The target is the flagellar protein FlgN from Paracoccaceae.

Target sequence: MNPKDLSRLTGLAEMMLDHRLAQLRLASEAKARSEAALAGLSRSAPTSPGDLVGASAALAGVAYERWADSRRAEINLVLARQTRHWLDVRDGALEAFGKAEALQRLREKLAR

Starting nanobody, numbered sequentially along the chain: EVQLVESGGGLVQAGGSLRLSCVASGINISSNLLAWYRQPPGNERDWVATIYDNVELYADSVKGRFTVSRDNAKNTLYLQMNSLEPEDTATYYCWDRDNNIWGQGTLVTVSS

In silico complex, binder last:
Amino acid sequence: MNPKDLSRLTGLAEMMLDHRLAQLRLASEAKARSEAALAGLSRSAPTSPGDLVGASAALAGVAYERWADSRRAEINLVLARQTRHWLDVRDGALEAFGKAEALQRLREKLAR
Amino acid sequence: EVQLVESGGGLVQAGGSLRLSCVASGINISSNLLAWYRQPPGNERDWVATIYDNVELYADSVKGRFTVSRDNAKNTLYLQMNSLEPEDTATYYCWDRDNNIWGQGTLVTVSS
């Protein structure tokens, strides 16, 4: 392989790696937003909005918990899909990194 | 001045542990793709581990034994090396892909 062709292939591999890293960042951010939404439901449950007292406060608490349980189920379904996607993108990034690294090592050997 | 400086290398018996540090100055490494490489005596440089965002990638030869991490507040990359074997003997380098900067290396010698 002549140096000009190797340089071209290395440039293409680096552009592919940049693309995969951008995909990975997006997948990571989407997954992190779902995790934060789930943590928000676990962390704060308003037990008494405003001045509710007695039986009204108890009914509001039950309604909140049923809503929160349904919301957790929805978020967990989204998070499962996001995690599978993230794993696929991660594997693609690993492959792209390995190809770029291999070409860079070959370039260094030929430049000696 | 922009540089990466590795430290923490030394002589250790097989089965032992070391933690390497790579301190960056003159650049912020917090969003960069960072990697550890090693060069065994008389051999070519080999990839060890990569960290990007919240993703860690490892060469097969070190999976389960080495852990790469980053402390953004200290602008420092780490490599925790456990269950060291004599074949891990090498000069270890950190690399910042985004700036294409290498450290000067730190020698790790693992004796039987």
């Amino acid at each position: 392989m002549n140096p000009k062709d190797l340089s071209r292939l290395t440039g293409l591999a680096e552009m592919m790696l940049d693309h995969r890293l951008a995909q990975l960042r997006l997948a990571s951010e989407a997954k992190a937003r779902s995790e934060a939404a789930l943590a928000g439901l676990s962390r704060s449950a308003p037990t008494s909005p405003g001045d509710l007292v007695g039986a009204s406060a108890a009914l509001a608490g039950v309604a909140y918990e049923r809503w929160a349980d349904s919301r957790r189920a929805e978020i967990n379904l989204v998070l499962a899909r996001q995690t599978r996607h993230w794993l696929d993108v991660r594997d693609g990034a690993l492959e792209a990194f390995g190809k770029a690294e291999a070409l860079q090592r070959l370039r260094e050997k030929l430049a000696r | 001045e922009v540089q990466l400086v590795e430290s923490g290398g030394g002589l250790v018996q097989a089965g032992g542990s070391l933690r390497l540090s790579c301190v960056a100055s003159g650049i912020n490494i917090s969003s960069n793709l960072l990697a550890w490489y090693r060069q065994p005596p008389g051999n070519e440089r080999d990839w060890v581990a990569t960290i990007y965002d919240n993703v860690e990638l490892y060469a097969d030869s070190v999976k389960g034994r080495f852990t790469v991490s980053r402390d953004n507040a200290k602008n420092t990359l780490y490599l925790q090396m456990n269950s060291l074997e004599p074949e891990d003997t090498a000069t270890y380098y950190c690399w910042d892909r985004d700036n294409n900067i290498w450290g000067q290396g730190t020698l790790v010698t693992v004796s039987s």

All structures and binding effects described here are computed, and none has been measured.

The first round makes the edit Trp95Asp in the nanobody's CDR3, and the variant ranks lower than the starting design. Trp95 has no persistent contact with the target, yet with aspartate in its place the complex cannot be modelled reliably. Lost contacts do not explain this. The large aromatic ring may support the binder's own surface in a way that a small, charged side chain cannot, and Trp95 stays.

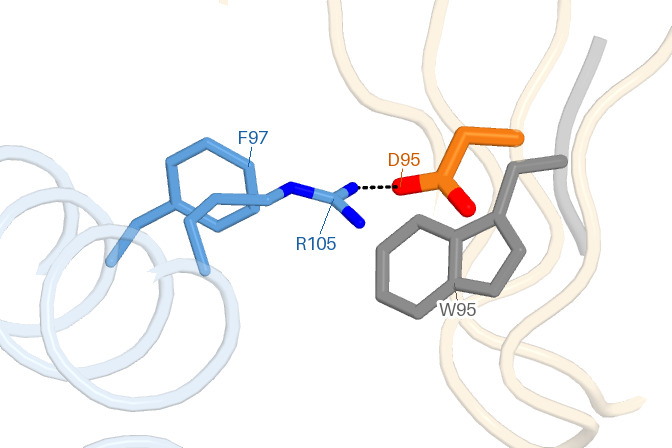
Trp95Asp near target Phe97 and Arg105, with the old side chain in gray, the new one in orange and target residues in blue. Here and below, any dashes link polar atoms that lie close in one sampled model; the text goes by what most predictions agree on, which may be fewer bonds.

Leu33Ala, in CDR1, is predicted to destabilize the complex. The leucine rests against the target's Leu21, whereas the alanine variant has no well-defined binding position. A methyl group is probably too short to fill the same nonpolar space.

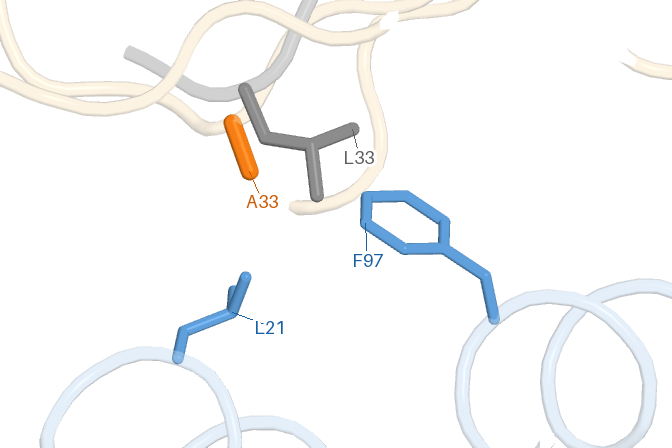
Leu33Ala with target Leu21 and Phe97.

Leu33Asp, at the same position, ranks far lower. Again the contact with target Leu21 gives way to an uncertain model. The heavier penalty suggests that aspartate both removes hydrophobic surface and brings a charge into a place where it is costly to shed water. Leu33 is retained.

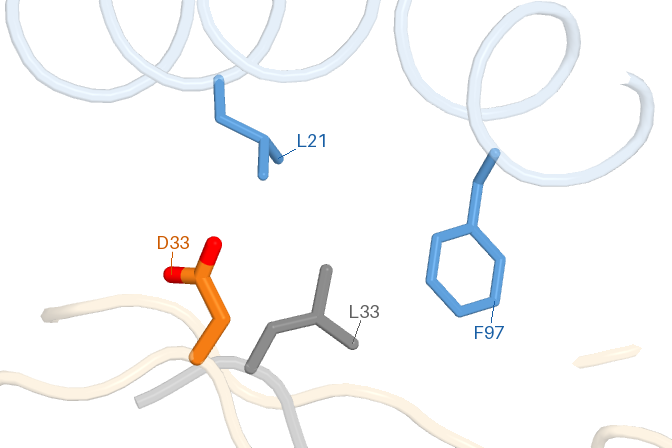
Leu33Asp beside target Leu21 and Phe97.

With Ser31Asn, also in CDR1, the nanobody is predicted to bind better. Neither serine nor asparagine holds a contact with the target, so the effect appears indirect. Elsewhere, binder Trp47 gains contact with target Leu94, while binder Asp53 forms a salt bridge with target Arg25 and binder Val55 leans on that same arginine. Binder Leu33 loses its contact with target Leu21. A small change in how the loops sit could account for this, and the variant becomes the parent sequence, the design on which further edits are made.

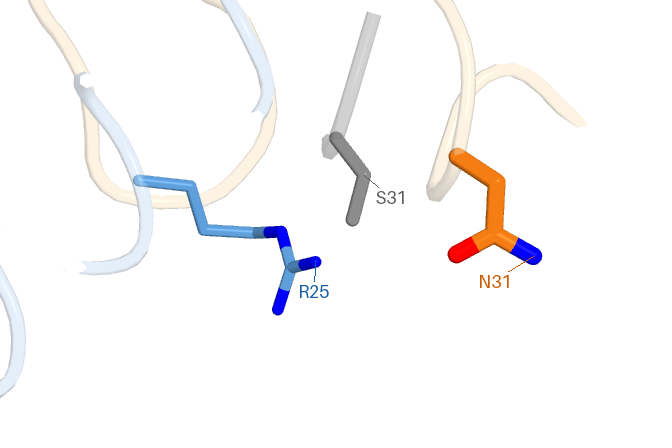
Ser31Asn with target Arg25.

The next round tries Arg97Lys in CDR3, which ranks lower than the parent sequence. Binder Arg97 forms salt bridges with the target's Glu14 and Asp18 and lies against its Leu17. Lysine keeps the positive charge, but the model no longer settles on an arrangement. Charge alone therefore seems insufficient: arginine's longer reach and broad guanidinium group may be needed to engage this acidic patch. The edit is dropped.

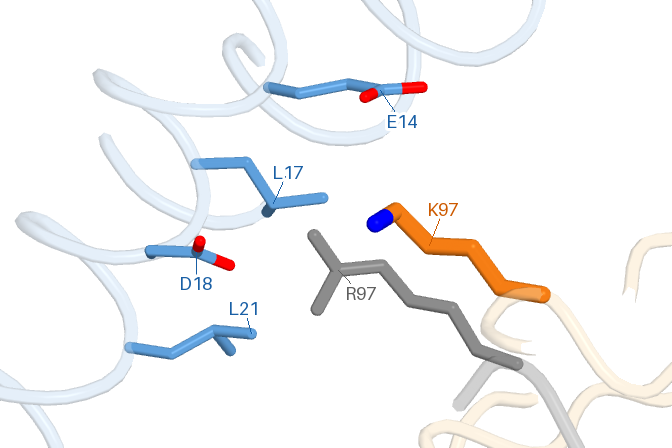
Arg97Lys among target Glu14, Leu17, Asp18 and Leu21.

Tyr58Phe, in CDR2, leaves the ranking about level. Both rings only graze the target's Leu94, so the tyrosine hydroxyl appears to contribute little at this edge of the interface. The parent sequence is unchanged.

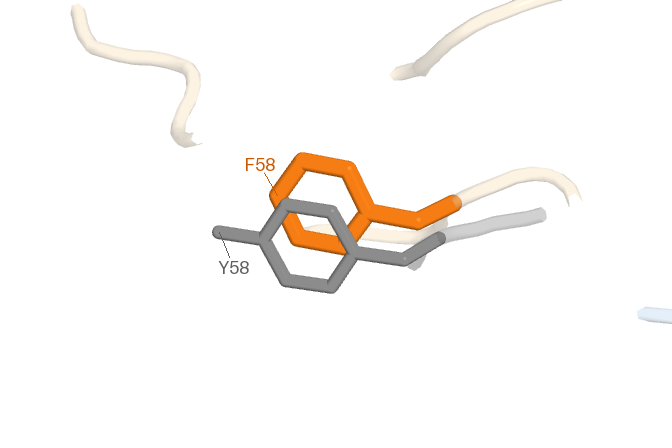
Tyr58Phe, with no target residue near enough to be drawn.

Arg97Ile is predicted to destabilize the complex severely. In place of the arginine's salt bridges to target Glu14 and Asp18 and its contact with Leu17, there is no dependable docking at all. Isoleucine is short, branched and uncharged, and presumably leaves the target's carboxylates without a partner. Arginine remains.

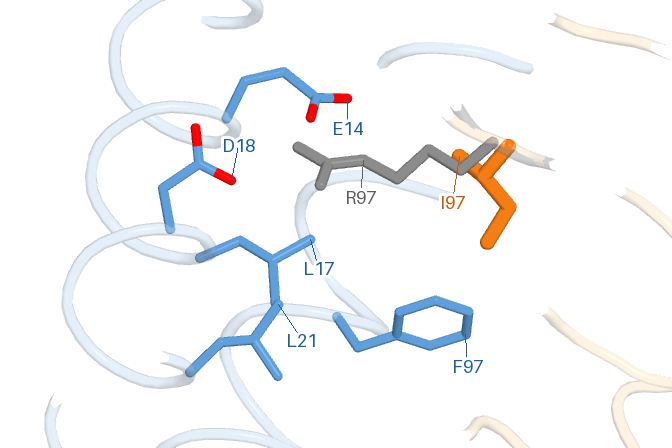
Arg97Ile laid onto the earlier design's pose, with target Glu14, Leu17, Asp18, Leu21 and Phe97.

Val55Met, in CDR2, makes no clear difference to predicted binding. Valine sits against the target's Leu24 and Arg25, while the longer methionine keeps Leu24 and reaches Arg90 and Ala93 instead of Arg25. The nanobody shifts on the target, bringing its Leu33 against target Leu21 and Phe97 and ending a close approach between the like charges of binder Lys63 and target Arg90. These exchanges seem to balance out, and Val55 is kept.

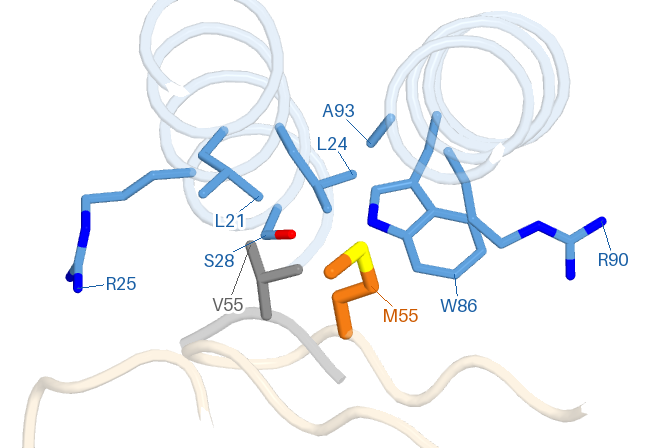
Val55Met surrounded by target Leu21, Leu24, Arg25, Ser28, Trp86, Arg90 and Ala93.

Tyr58Asp is predicted to stabilize the complex. Where tyrosine brushes the target's Leu94, aspartate lightly touches both Leu94 and Arg90, without forming a salt bridge. Binder Thr50 now meets target Phe97 and binder Leu57 meets target Ala93, although binder Arg97 gives up its salt bridge to target Glu14. Removing the bulky ring may let CDR2 settle closer to the target, and a negative charge may suit the neighbourhood of Arg90. Asp58 joins Asn31 in the parent sequence.

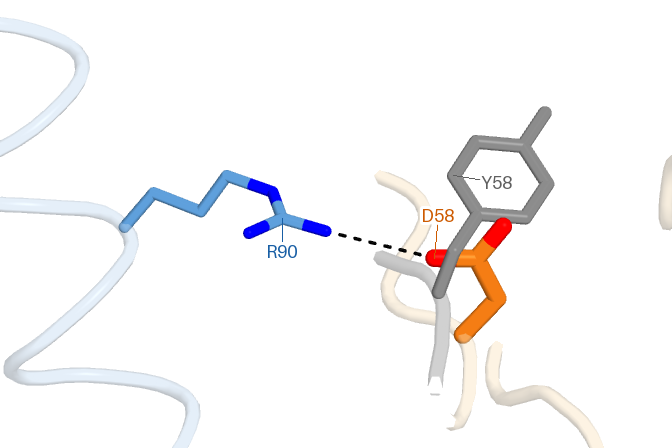
Tyr58Asp with target Arg90.

Lengthening that side chain with Asp58Glu gives a design that ranks lower. Glutamate does make a salt bridge with the target's Arg90, which aspartate only skims, but binder Leu57 loses its contact with target Ala93. An exposed ion pair competes with water and restricts flexible side chains, so it may be worth less than the nonpolar contact lost next door. Asp58 stays.

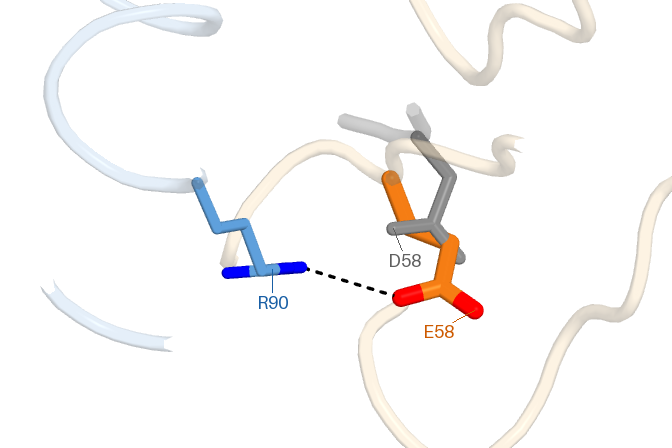
Asp58Glu with target Arg90.

The Arg97Met variant is predicted to bind much worse. In the present parent sequence, Arg97 lies against target Glu14 and forms a salt bridge with target Asp18; with methionine, the nanobody's placement becomes uncertain. Methionine offers a long, flexible chain without the charged tip, so length alone does not appear to replace arginine. The edit is not kept.

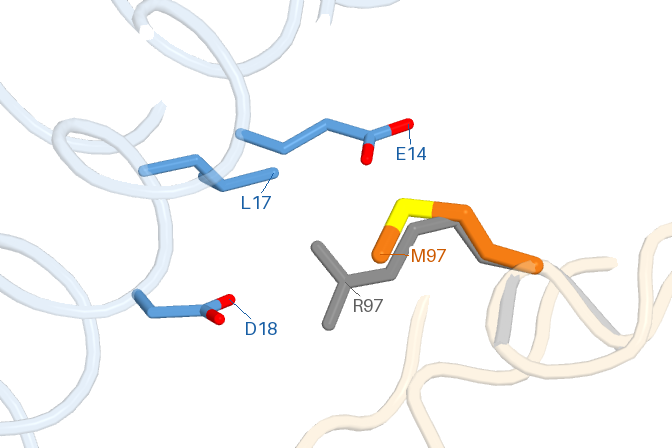
Arg97Met superimposed on the earlier design's pose, with target Glu14, Leu17 and Asp18.

Tyr52Arg, in CDR2, ranks higher than the parent sequence. The tyrosine rests on the target's Leu21, whereas arginine lies against the target's Asp18 and forms a salt bridge with it. Binder Asp53 meanwhile loses its close contact and salt bridge with target Arg25. The likely gain is extra positive charge at the acidic patch already engaged by binder Arg97, enough to outweigh those losses. Arg52 is carried forward with Asn31 and Asp58.

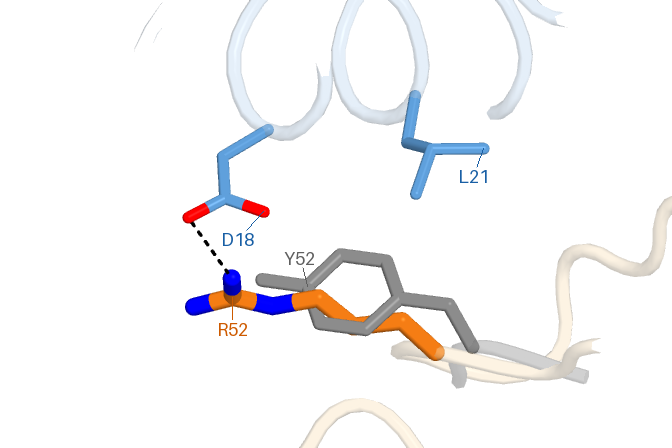
Tyr52Arg with target Asp18 and Leu21.

Asn54Thr, in the same loop, is roughly neutral for predicted binding. Asparagine has no lasting target contact in this parent sequence, and threonine only just reaches the target's Arg25. The salt bridge from binder Asp53 to that arginine returns without a clear benefit, which suggests that it matters little. Asn54 is retained.

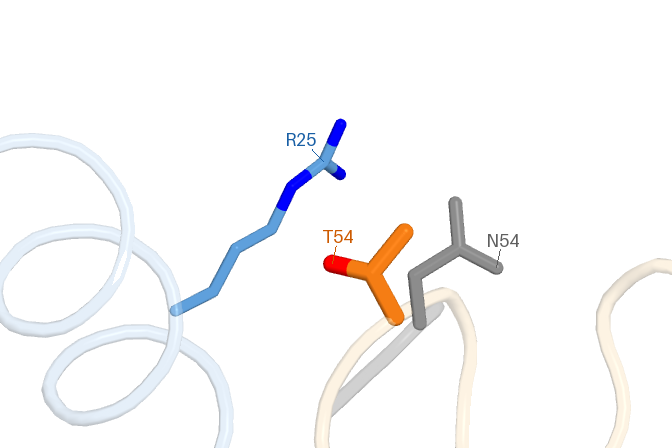
Asn54Thr with target Arg25.

Leu57Arg, another CDR2 edit, ranks far lower. Binder Leu57 nestles among the target's Leu21, Ala93 and Leu94, a nonpolar patch well matched to an aliphatic side chain. With arginine, no convincing complex emerges. The residue is probably too long for the space, and its charge would be poorly placed among these side chains and close to target Arg90. The edit is discarded.

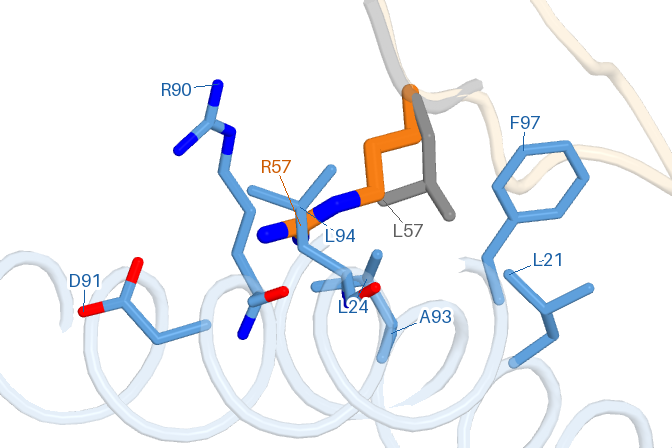
Leu57Arg laid onto the earlier design's pose, with target Leu21, Leu24, Arg90, Asp91, Ala93, Leu94 and Phe97.

Asn32Leu, in CDR1, ranks about the same as the parent sequence. Neither side chain makes sustained contact with the target, so the added hydrophobic surface apparently finds nothing there to cover. Asn32 stays.

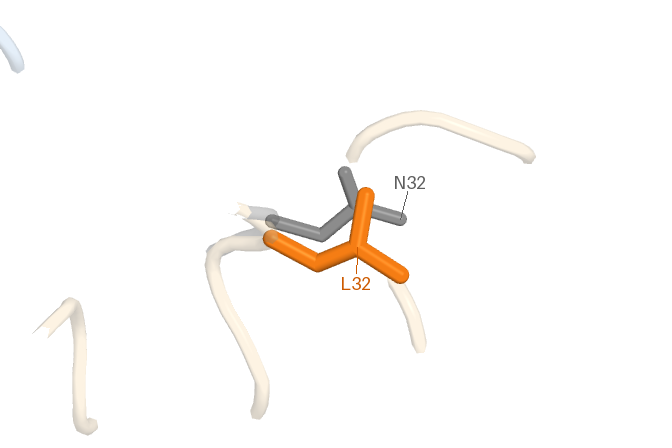
Asn32Leu, with no target residue close enough to show.

Leu57Tyr is predicted to destabilize the complex greatly. The leucine's fit against target Leu21, Ala93 and Leu94 is replaced by a model with no settled position for the nanobody. Tyrosine is uncharged, so charge cannot be the whole problem at this site. Taken with the arginine result, this points to a snug space that excludes larger side chains with polar ends. Leu57 is kept.

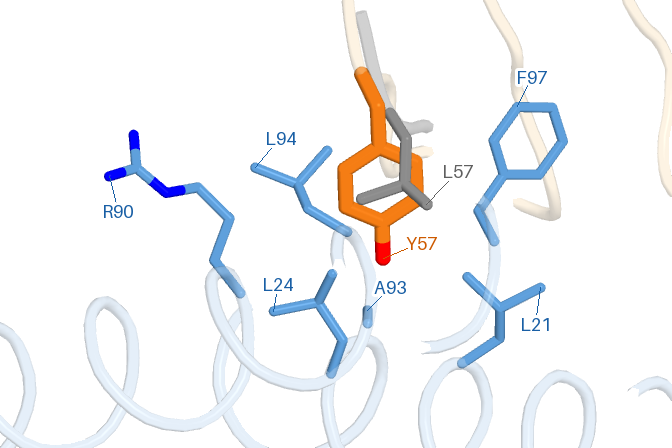
Leu57Tyr among target Leu21, Leu24, Arg90, Ala93, Leu94 and Phe97.

Asn31Gly has little effect on predicted binding. Glycine, like asparagine, stays out of regular contact with the target. The earlier gain from replacing serine is therefore unlikely to rest on a specific interaction of the asparagine amide. It might reflect loop shape, since asparagine and glycine both adopt backbone angles that are awkward for most residues, but the contacts cannot settle this. Asn31 remains.

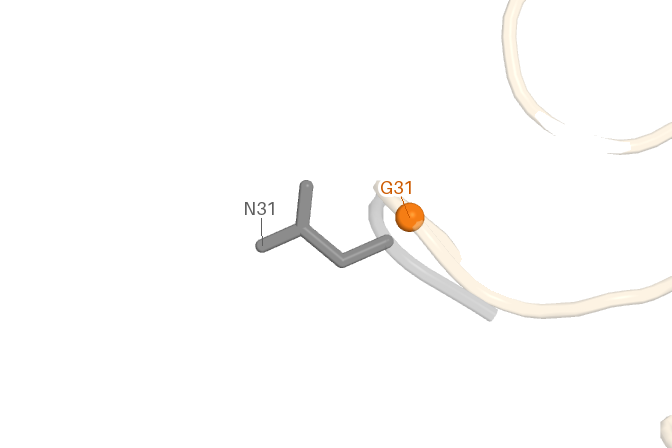
Asn31Gly, with no target residue within drawing range.

With Arg97Gln, the nanobody is predicted to bind far worse. Arginine's salt bridge to target Asp18 disappears, and glutamine makes only glancing contact with the target's Glu14, Leu17, Phe97 and Ala100. Binder Asp60 gains a salt bridge to target Arg90 and binder Trp95 meets target Gln104, while binder Leu57 loses contact with target Leu21. The new contacts do not compensate. All the neutral replacements at binder position 97 cost more than lysine does, which suggests that both charge and arginine's shape count. The edit is dropped.

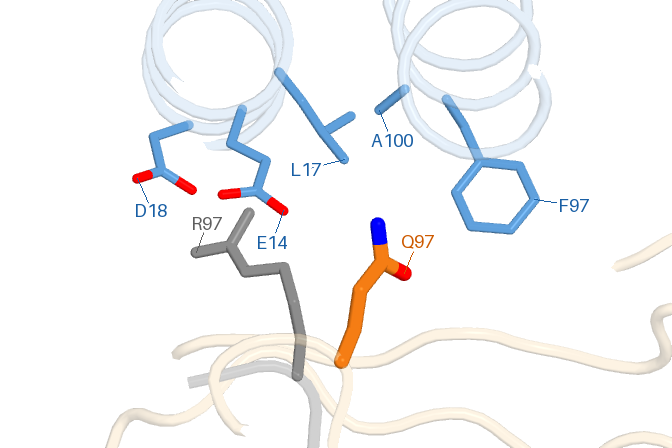
Arg97Gln with target Glu14, Leu17, Asp18, Phe97 and Ala100.

Asp53Tyr, in CDR2, ranks level with the parent sequence. Aspartate makes only slight contact with the target's Arg25, whereas the tyrosine ring lies against it, a common arrangement for aromatic rings and arginine. Binder Arg97, however, loses its contact with target Glu14. The changes may offset each other, and Asp53 is retained.

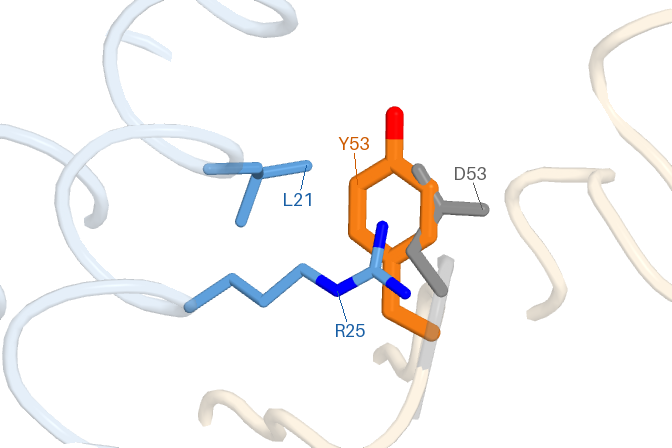
Asp53Tyr with target Leu21 and Arg25.

The best design overall carries Ser31Asn, Tyr52Arg and Tyr58Asp. It ranks far higher than the starting nanobody, although confidence in its predicted interface is only moderate.

Final sequence: EVQLVESGGGLVQAGGSLRLSCVASGINISNNLLAWYRQPPGNERDWVATIRDNVELDADSVKGRFTVSRDNAKNTLYLQMNSLEPEDTATYYCWDRDNNIWGQGTLVTVSS

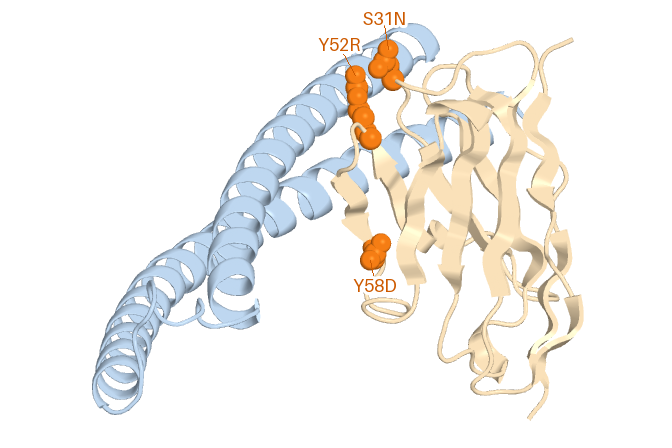
The whole final complex, with the target in pale blue, the binder in pale orange and the side chains that differ from the start as orange spheres.

The predictions favor a binder that covers the nonpolar face of the target's helices and brings arginine to the acidic patch beside it. Target Glu14 and Asp18 are best served by Arg97, which no tested substitute matches, together with Arg52, which also pairs with Asp18. On the nonpolar face, binder Leu57 fits against target Leu21, Ala93 and Leu94, and binder Leu33 now rests on target Leu17. Leucine is the preferred side chain at both positions. Binder Val55 covers target Leu24 and Arg25, and methionine is tolerated there.

The framework also takes part, with binder Trp47 on target Leu94 and Phe97, Tyr37 hydrogen-bonded to target Glu101, and Arg45 linked to target Arg105 by a backbone hydrogen bond. These positions are untested, as is binder Lys63, which remains near the like charge of target Arg90. At binder position 58, on that same edge, the models prefer a short aspartate to glutamate or an aromatic ring. Binder positions 31, 32, 53 and 54 look more permissive, though asparagine ranks above serine at 31.

The predictions argue against replacing Arg97, putting a small or acidic residue at 33, putting a bulky or charged one at 57, or exchanging Trp95 for aspartate. They also give little reason to pursue salt bridges with target Arg25 or Arg90, particularly at the expense of the nonpolar contacts nearby.